# Designing a minibinder against a TsetseEP domain-containing protein

The target is a TsetseEP domain-containing protein from Pteromalinae.

Target sequence: MRGLLLIICAISAAQGNPVSSSNEQGVNYKKQAQTLLKNIETIQKDMKEVVEQGKVIQEELHESRNKIFTVINENPLVLEMKETLLKSENQEKVGECQQQLDNKLYWLGVNLRQHLTDDVESNLKALELTKLIMDSELEEIKRDLKNNLENNQDPCTKGDTSCDTIGAYVDKIEEGLQIVDLIKTQVPNMINNVLDYLATAVVPKQIPEIQESVDKCMK

Starting binder sequence: MSDDDDDDLKEKNYLFFKALSKLAKAVQEVIDESPDPGTIPEEVREIWRKYLDRLLAFYKFFKKAEK

Backbone model:
Amino acid sequence: MRGLLLIICAISAAQGNPVSSSNEQGVNYKKQAQTLLKNIETIQKDMKEVVEQGKVIQEELHESRNKIFTVINENPLVLEMKETLLKSENQEKVGECQQQLDNKLYWLGVNLRQHLTDDVESNLKALELTKLIMDSELEEIKRDLKNNLENNQDPCTKGDTSCDTIGAYVDKIEEGLQIVDLIKTQVPNMINNVLDYLATAVVPKQIPEIQESVDKCMK
Amino acid sequence: MSDDDDDDLKEKNYLFFKALSKLAKAVQEVIDESPDPGTIPEEVREIWRKYLDRLLAFYKFFKKAEK
């Protein structure tokens, strides 16, 4: 991605015939600052769109959170436990203990549904806070660049520390572009990623306790 | 992409959101304790800088997975 940012700067600065001399150092800073301002606008626009996508994800969560019950009931260890119960030699207690198993699985589902809801809503809040933090830092950079452009100041002409500052701005904006790109690509997967985690890492760890309860019932 | 690469990508997706959730919880605690609601305490920016390297590491991983 650093190559992408550098390519954008070269293209957007109309670098078809760039010439730098002492008489034209202000042109180089002006073009570079204008490119950074455009990249800041991209970051802020993309973060705004991601936060709005979060509203769509919240509606999707409302409609899909009960998928956790399907995840539990179709888990291979759960299916094995149900099959073993039905094939038990002690058929006298099977009905009672099957109901107890169903109740345990139901409450596991209720608890994990809350876990899914909490994780997704926490992630959606994190998107809003990320936008808030990034906007705060980017507005500071934007103000500095605009002030220098409006006053026709090129800090690199004087060997100022402000010339070093534009290099730091390039680095910060490249990091911002990278973070936004990551968020944009991962946000659509948010609900399914938590569901997959619950299915593969959490449900199997709950089965031994449920199995023990059913075994005690069948005694 | 192979089944093994698919599993690594799914795990990293979950870990990315987990890191983001931890960031949000740490930030929210600082905001809740702030005597001046509506402003971003400097402590929030410190928390963000602390997590930034982790978030960039996820970015590098996902970009390698795209090839």
């Amino acid at each position: 991605m650093r190559g992408l940012l550098l390519i954008i700067c070269a293209i957007s600065a109309a670098q078809g015939n760039p010439v730098s001399s002492s008489n034209e150092q202000g042109v180089n800073y002006k073009k570079q600052a204008q490119t950074l301002l455009k990249n800041i606008e991209t970051i802020q626009k993309d973060m705004k769109e991601v936060v709005e996508q979060g509203k769509v994800i919240q509606e999707e969560l409302h409609e899909s959170r009960n998928k956790i019950f399907t995840v539990i009931n179709e888990n291979p260890l759960v299916l094995e436990m149900k099959e073993t119960l039905l094939k038990s030699e002690n058929q006298e207690k099977v009905g009672e203990c099957q109901q107890q198993l169903d109740n345990k699985l139901y409450w596991l589902g209720v608890n994990l549904r809350q876990h899914l809801t909490d994780d997704v809503e926490s992630n959606l809040k994190a998107l809003e806070l990320t936008k808030l933090i990034m906007d705060s830092e980017l507005e500071e950079i934007k103000r500095d660049l605009k002030n220098n452009l409006e006053n026709n100041q090129d800090p690199c002409t004087k060997g100022d520390t402000s010339c070093d500052t534009i290099g730091a701005y390039v680095d910060k904006i490249e990091e911002g572009l990278q973070i936004v790109d990551l968020i944009k690509t991962q946000v659509p997967n948010m609900i399914n990623n938590v569901l997959d985690y619950l299915a593969t890492a959490v449900v199997p760890k709950q089965i031994p306790e449920i199995q023990e309860s059913v075994d005690k019932c069948m005694k | 992409m192979s089944d093994d690469d698919d599993d690594d990508l799914k795990e990293k997706n979950y870990l990315f959101f987990k890191a983001l959730s931890k960031l949000a919880k740490a930030v929210q605690e600082v905001i809740d304790e702030s005597p001046d609601p509506g402003t971003i305490p400097e402590e929030v920016r410190e928390i963000w800088r602390k997590y930034l390297d982790r978030l960039l590491a996820f970015y590098k991983f996902f970009k390698k997975a795209e090839k």

All structures and effects described here are computational predictions, judged at the binding interface, rather than measurements.

## Helix 2 and the polar edge of helix 1

The binder's L52 packs on target I179, while its K63 grazes target D181. What do L52F and K63H do together?

Result: They are predicted to destabilize the complex strongly, and no reliable pose emerges. A rigid ring may fit poorly beside I179, though either replacement could be responsible. The parent sequence, meaning the best design so far, stays the same until a mutant improves on it.

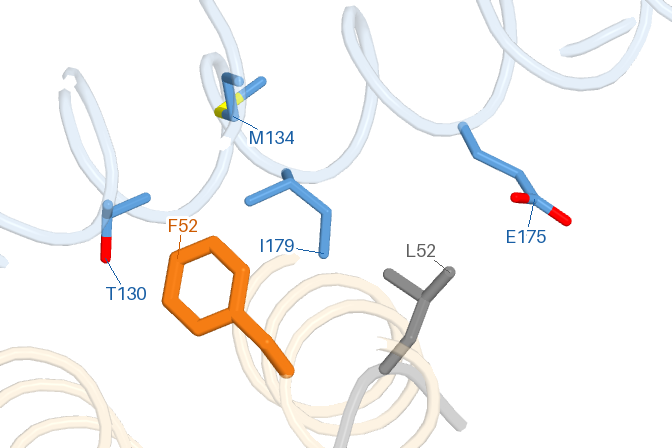
L52F overlaid on the parent pose near target T130, M134, E175 and I179, with the old side chain gray, the new one orange and target residues blue. These views use one predicted model apiece and draw its polar contacts as dashes; the description keeps to bonds found in a majority of the models.

Binder S21 only brushes target S122 and N123, and binder L55 rests on target I179. How does a mutant with S21K and L55F fare?

Result: It is predicted to stabilize the complex greatly and becomes the parent sequence. K21 forms a salt bridge with target D119, packs on S122 and N123, and hydrogen-bonds to N123. F55 makes only light contact with target I179 and L182, so the lysine, long enough to reach an acidic partner, is the likelier contributor. Elsewhere, binder K10 gains a salt bridge to target D196, and binder N13 adds hydrogen bonds.

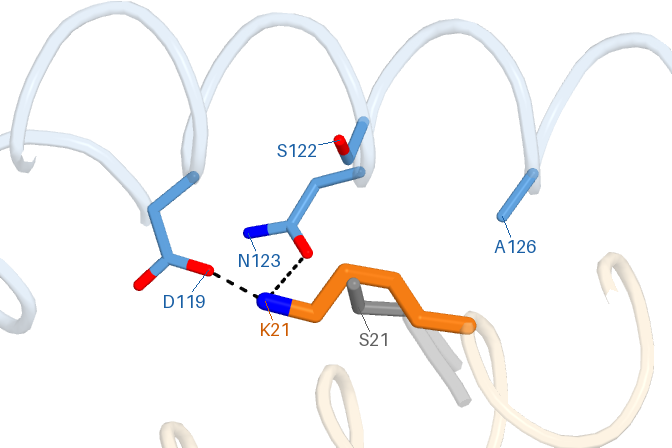
S21K beside target D119, S122, N123 and A126.

With binder K21 paired to target D119 and L52 against target I179, what follows from K21R and L52D?

Result: Strong destabilization is predicted, with a shift in the pose. R21 keeps the salt bridge, but D52 has no steady contact, and binder F16 loses target L182. A short, acidic side chain probably cannot replace leucine's nonpolar packing.

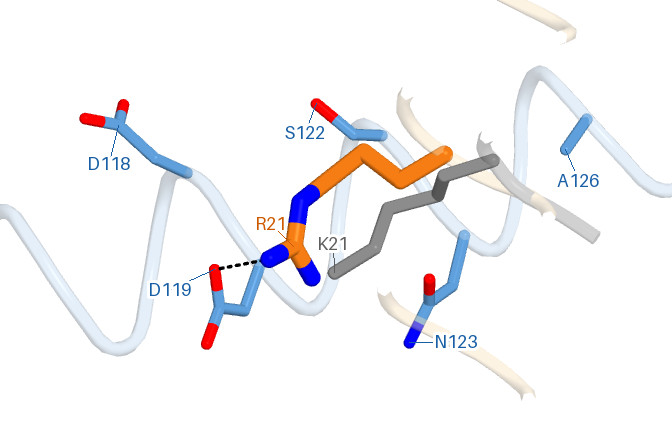
K21R beside target D118, D119, S122, N123 and A126.

Binder A24 packs on target A126, and Y59 on target Q178, D181 and L182; binder K22 and G38 have no steady partners. What about K22E, A24G, G38K and Y59W?

Result: This mutant is predicted to stabilize the complex, and all four replacements enter the parent sequence. W59 keeps its neighbors and adds a hydrogen bond to D181. G24 only skims the target, while E22 and K38 make no lasting contact. Binder F17 gains target N193 and L20 gains target N123, although K10's salt bridge and N13's hydrogen bonds to target Q186 disappear. Glycine may let helix 1 settle closer, but no replacement is tested alone.

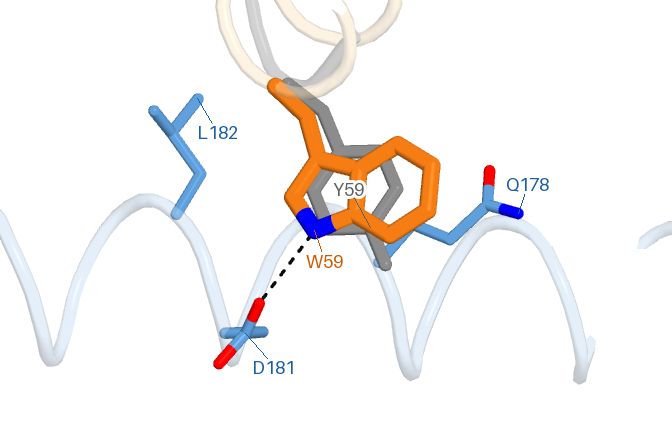
Y59W beside target Q178, D181 and L182.

## The nonpolar face and its borders

Binder L20 lies on target N123, A126 and L127, K21 pairs with target D119, I40 covers target L132, and F55 meets target I179. What happens with L20F, K21R, I40V and F55D?

Result: The prediction is a large destabilization, with no dependable pose. A carboxylate facing nonpolar I179 is a plausible cause, as is crowding at position 20.

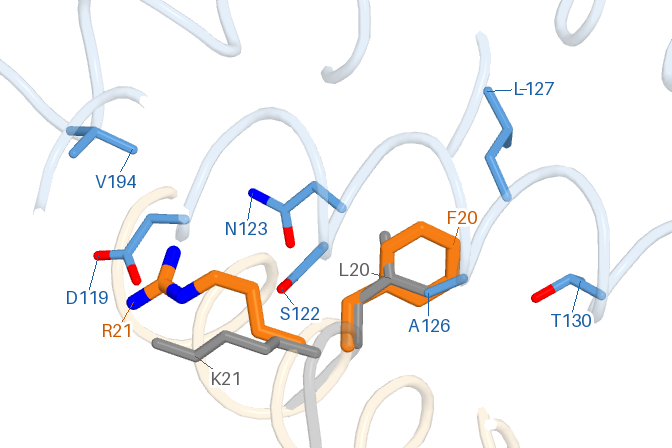
K21R and L20F near target D119, N123, A126 and L127.

Binder F17 spans target N123, Q186, V187, M190 and N193. K21 and R45 form salt bridges to target D119 and E140, and F58 touches target L182. How do F17T, K21H, R45N and F58W compare?

Result: They are predicted to destabilize the complex severely, leaving its pose uncertain. Threonine probably fills too little of the ring's site, and neither histidine nor asparagine offers a long, reliably positive side chain.

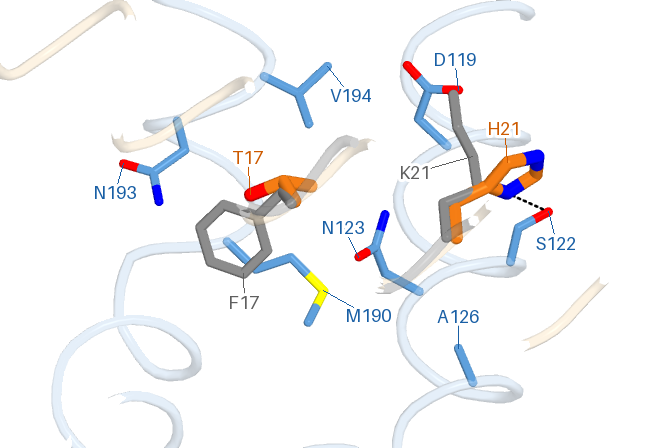
F17T and K21H near target D119, N123, M190 and N193.

Binder I40 sits on target L132, L56 on target E175, Q178 and I179, W59 beside target D181, and F62 on target L182 and Q186. What is the effect of I40E, L56M, W59Y and F62M?

Result: The complex is predicted to be far less stable. M56 and Y59 retain their predecessors' contacts, including the hydrogen bond to D181. E40, however, leaves L132, and M62 scarcely reaches its partners, suggesting that lost packing at these two sites is the cost.

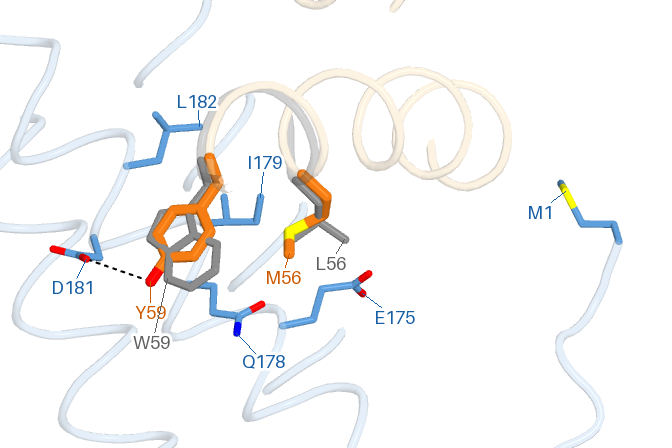
W59Y and L56M beside target E175, Q178, I179, D181 and L182.

The binder's F16, F58 and F62 all touch target L182, while F17 covers target V187 and M190. Where do F16A, F17A, F58I and F62W lead?

Result: They are predicted to destabilize the complex heavily, and no placement is trustworthy. The two alanines remove much nonpolar surface from helix 1, which probably matters, although the helix 2 replacements may contribute.

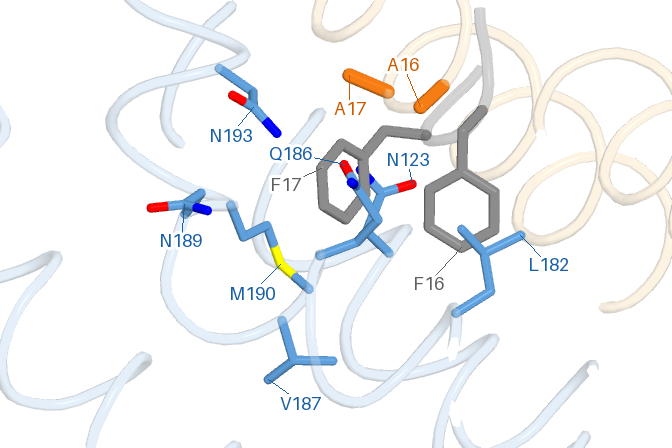
F17A and F16A near target L182, Q186, V187 and M190.

Along binder helix 1, K10 touches target D196, F17 covers target M190, K21 pairs with target D119, and G24 skims target A126 and L129. What comes of K10Y, F17N, K21S and G24V?

Result: Predicted stability falls sharply, and the pose is unresolved. Two positive charges facing acidic residues vanish along with a broadly packed ring, so several losses may add up.

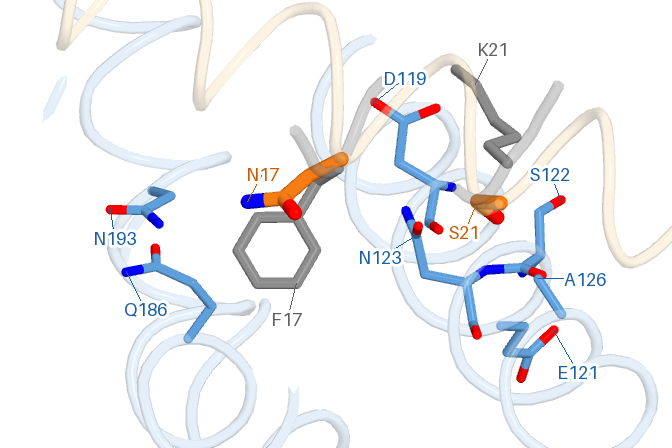
F17N and K21S overlaid on the parent pose near target D119, S122, N123, Q186 and N193.

## Beside the target's acidic residues

Binder L52 packs on target I179, and W59 hydrogen-bonds to target D181. What changes with L52R and W59Y?

Result: Predicted stability is about the same, so the parent sequence stays. R52 still packs on I179 and forms a salt bridge with target E175, though it approaches the like charge of target K172. Its flexible carbon chain probably stands in for leucine. Y59 keeps the packing without the hydrogen bond, which therefore seems dispensable here.

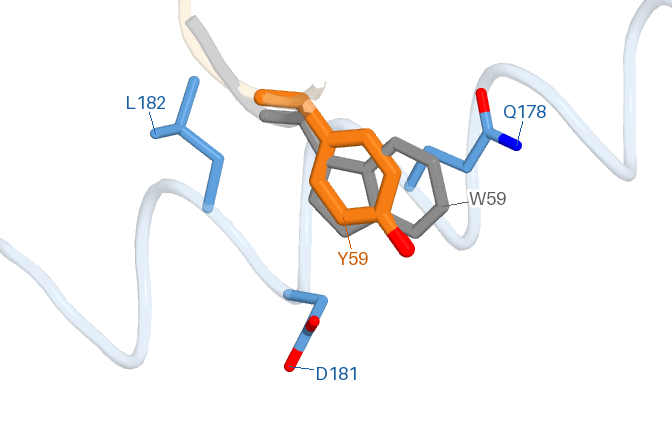
W59Y beside target Q178, D181 and L182.

Binder K10 rests against target D196, and G24 lightly meets target A126 and L129. Do the modest replacements K10N and G24A matter?

Result: They are predicted to destabilize the complex strongly. N10 hardly reaches D196. A24 packs on A126 again, but binder F17 loses target N193 and L20 loses target N123, the very contacts that arrived with glycine. The methyl group may hold the helix away, though the lost charge could also count.

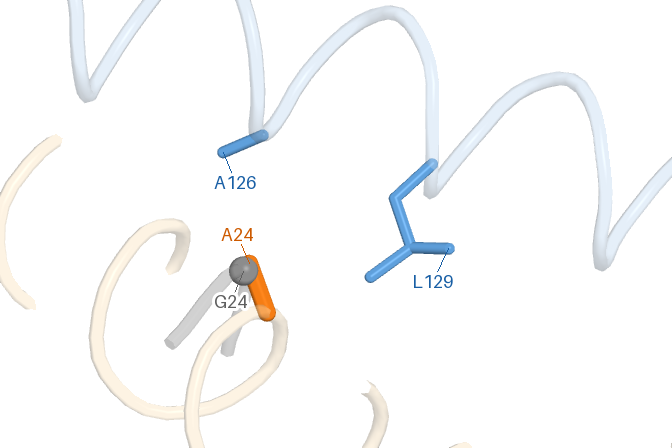
G24A beside target A126 and L129.

Binder K10 faces target D196, while L56 lies on target E175, Q178 and I179. How does the complex respond to K10E and L56E?

Result: A large destabilization is predicted, without a credible pose. Each glutamate would sit near an acidic target residue, making repulsion a likely explanation.

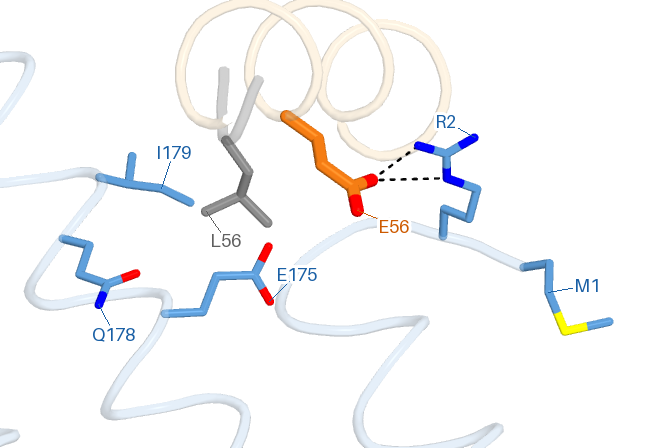
L56E near target E175, Q178 and I179.

Starting again from binder K21 at target D119 and L56 at target E175, Q178 and I179, what do K21R and L56Y do?

Result: The complex is predicted to be about as stable as before, and the parent sequence is retained. R21 preserves the salt bridge. Y56 touches only Q178, but new packing of binder L52 on target E175 and F55 on target L182 may compensate. Arginine's tolerance here suggests that the earlier K21R mutants suffer mainly from their other replacements.

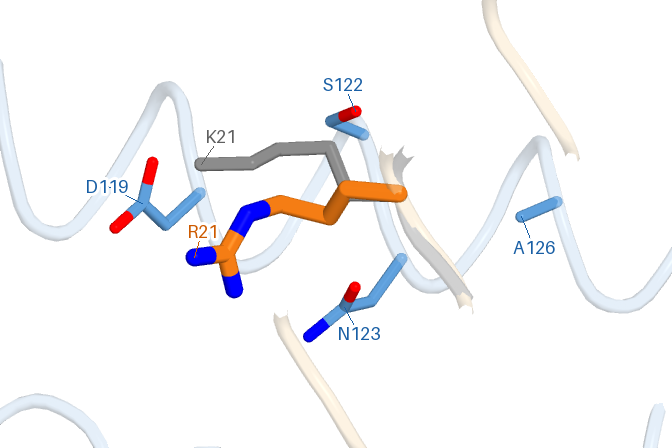
K21R beside target D119, S122, N123 and A126.

## Packing sites on both helices

Binder F17 covers target V187, M190 and their polar neighbors, and V44 packs on target I133. What follows from F17Y and V44Y?

Result: The pair is predicted to destabilize the complex greatly. Y17 adds hydrogen bonds to target N193 and the Q186 backbone but loses V187. Y44 has no steady contact, and binder I40 leaves target L132. The new bonds apparently cannot repay the lost nonpolar packing.

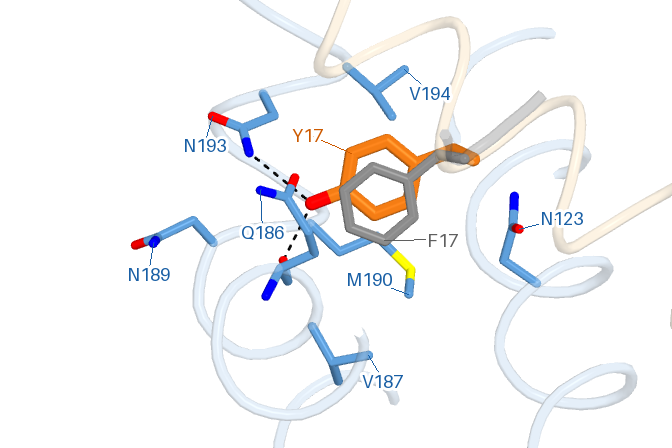
F17Y among target N123, Q186, V187, M190 and N193.

Binder L20 contacts target N123, A126 and L127, and F62 contacts target L182 and Q186. What happens with L20R and F62H?

Result: Severe destabilization is predicted, and the binder has no well-defined position. Burying a charge beside A126 and L127 is probably costly, and histidine offers L182 a more polar partner.

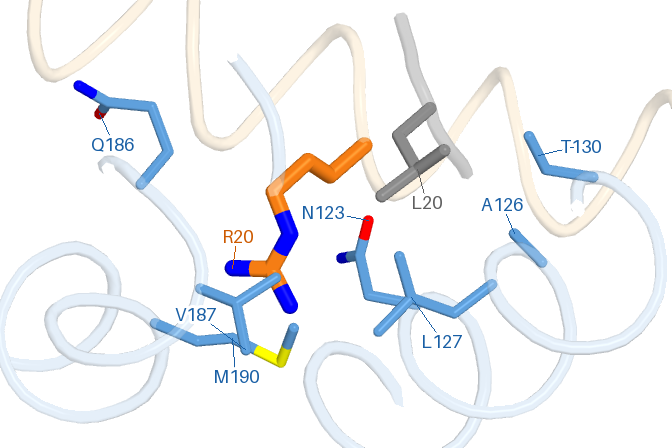
L20R overlaid on the parent pose near target N123, A126, L127 and T130.

Binder Y14 packs on target Y197, F16 on target L182 and Q186, and F55 on target I179; binder K25 has no steady contact. How do Y14F, F16L, K25D and F55H fare?

Result: They are predicted to destabilize the complex substantially, with no convincing pose. Less nonpolar cover over L182 and I179 may contribute, but the contacts do not single out a cause.

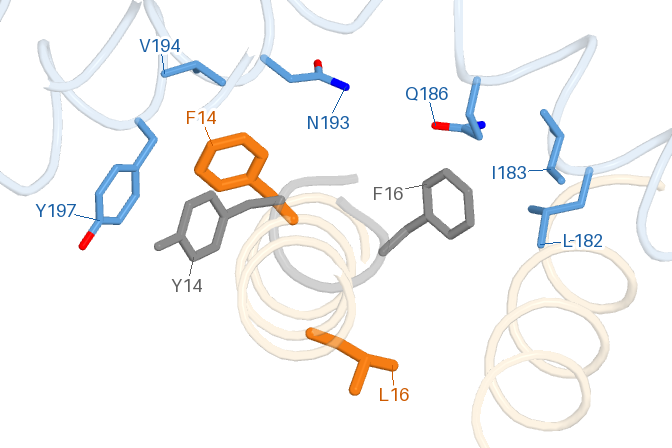
Y14F and F16L overlaid on the parent pose near target L182, Q186, V194 and Y197.

Binder L20 lies on target N123, A126 and L127, and L52 on target I179. What if L20N and L52Y replace both leucines?

Result: The complex is predicted to be much less stable, and the pose moves. N20 hydrogen-bonds to N123 but abandons A126 and L127. Y52 meets target T130 instead of I179, and binder W48 loses target M134. Leucine's shape and nonpolar character probably suit both sites better.

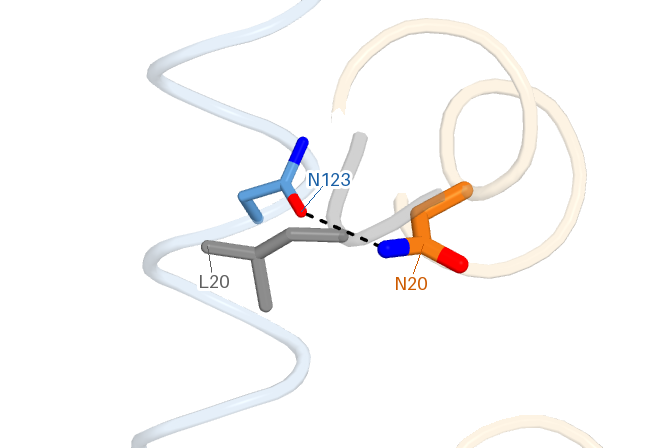
L20N beside target N123, with the parent binder overlaid on the new pose.

Binder K10 touches target D196, R45 bonds to target S136 and E140, W48 covers target T130, I133 and M134, and F62 meets target L182 and Q186. What do K10R, R45L, W48F and F62V do?

Result: They are predicted to destabilize the complex, though not drastically. R10 and F48 keep the same partners. L45 packs on target E137 but gives up the hydrogen bond and salt bridge, and V62 makes only glancing contact. Those two losses are the likeliest explanation.

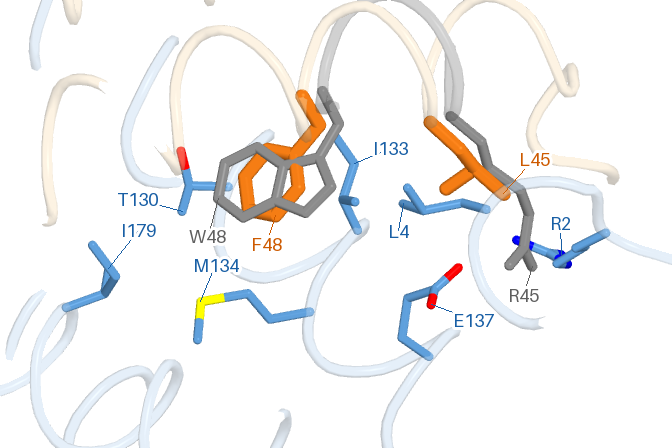
W48F and R45L near target T130, I133, M134 and E137.

## What the target wants from a binder

The best design is the fourth mutant, carrying S21K, K22E, A24G, G38K, L55F and Y59W. It is predicted to form a far more stable complex than the starting binder, with a confidently modelled interface.

Best binder sequence: MSDDDDDDLKEKNYLFFKALKELGKAVQEVIDESPDPKTIPEEVREIWRKYLDRFLAFWKFFKKAEK

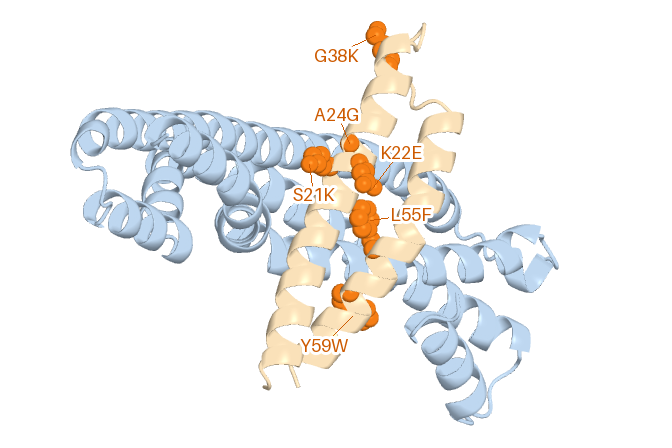
The final complex, with the target pale blue, the binder pale orange and side chains that differ from the start as orange spheres.

Because every mutant combines replacements, preferences at single positions remain inferences. On binder helix 1, the predictions favor F17 against target V187 and M190, L20 against target A126 and L127, and glycine at 24. Binder F16, F58 and F62 cover target L182, while I40, V44 and W48 cover the target's L132, I133 and M134.

Around this nonpolar center, the predictions favor long, positive binder side chains: lysine or arginine at 21 for target D119, K10 near target D196, and R45 for target E140. There appears to be some freedom on helix 2, with leucine or arginine at 52, leucine or tyrosine at 56, and tryptophan or tyrosine at 59.

The predictions disfavor acidic residues at binder positions 10, 40, 52, 55 and 56, rings at 44 and 52, shrinking the phenylalanines at 16, 17 and 62, and trading nonpolar packing for extra hydrogen bonds.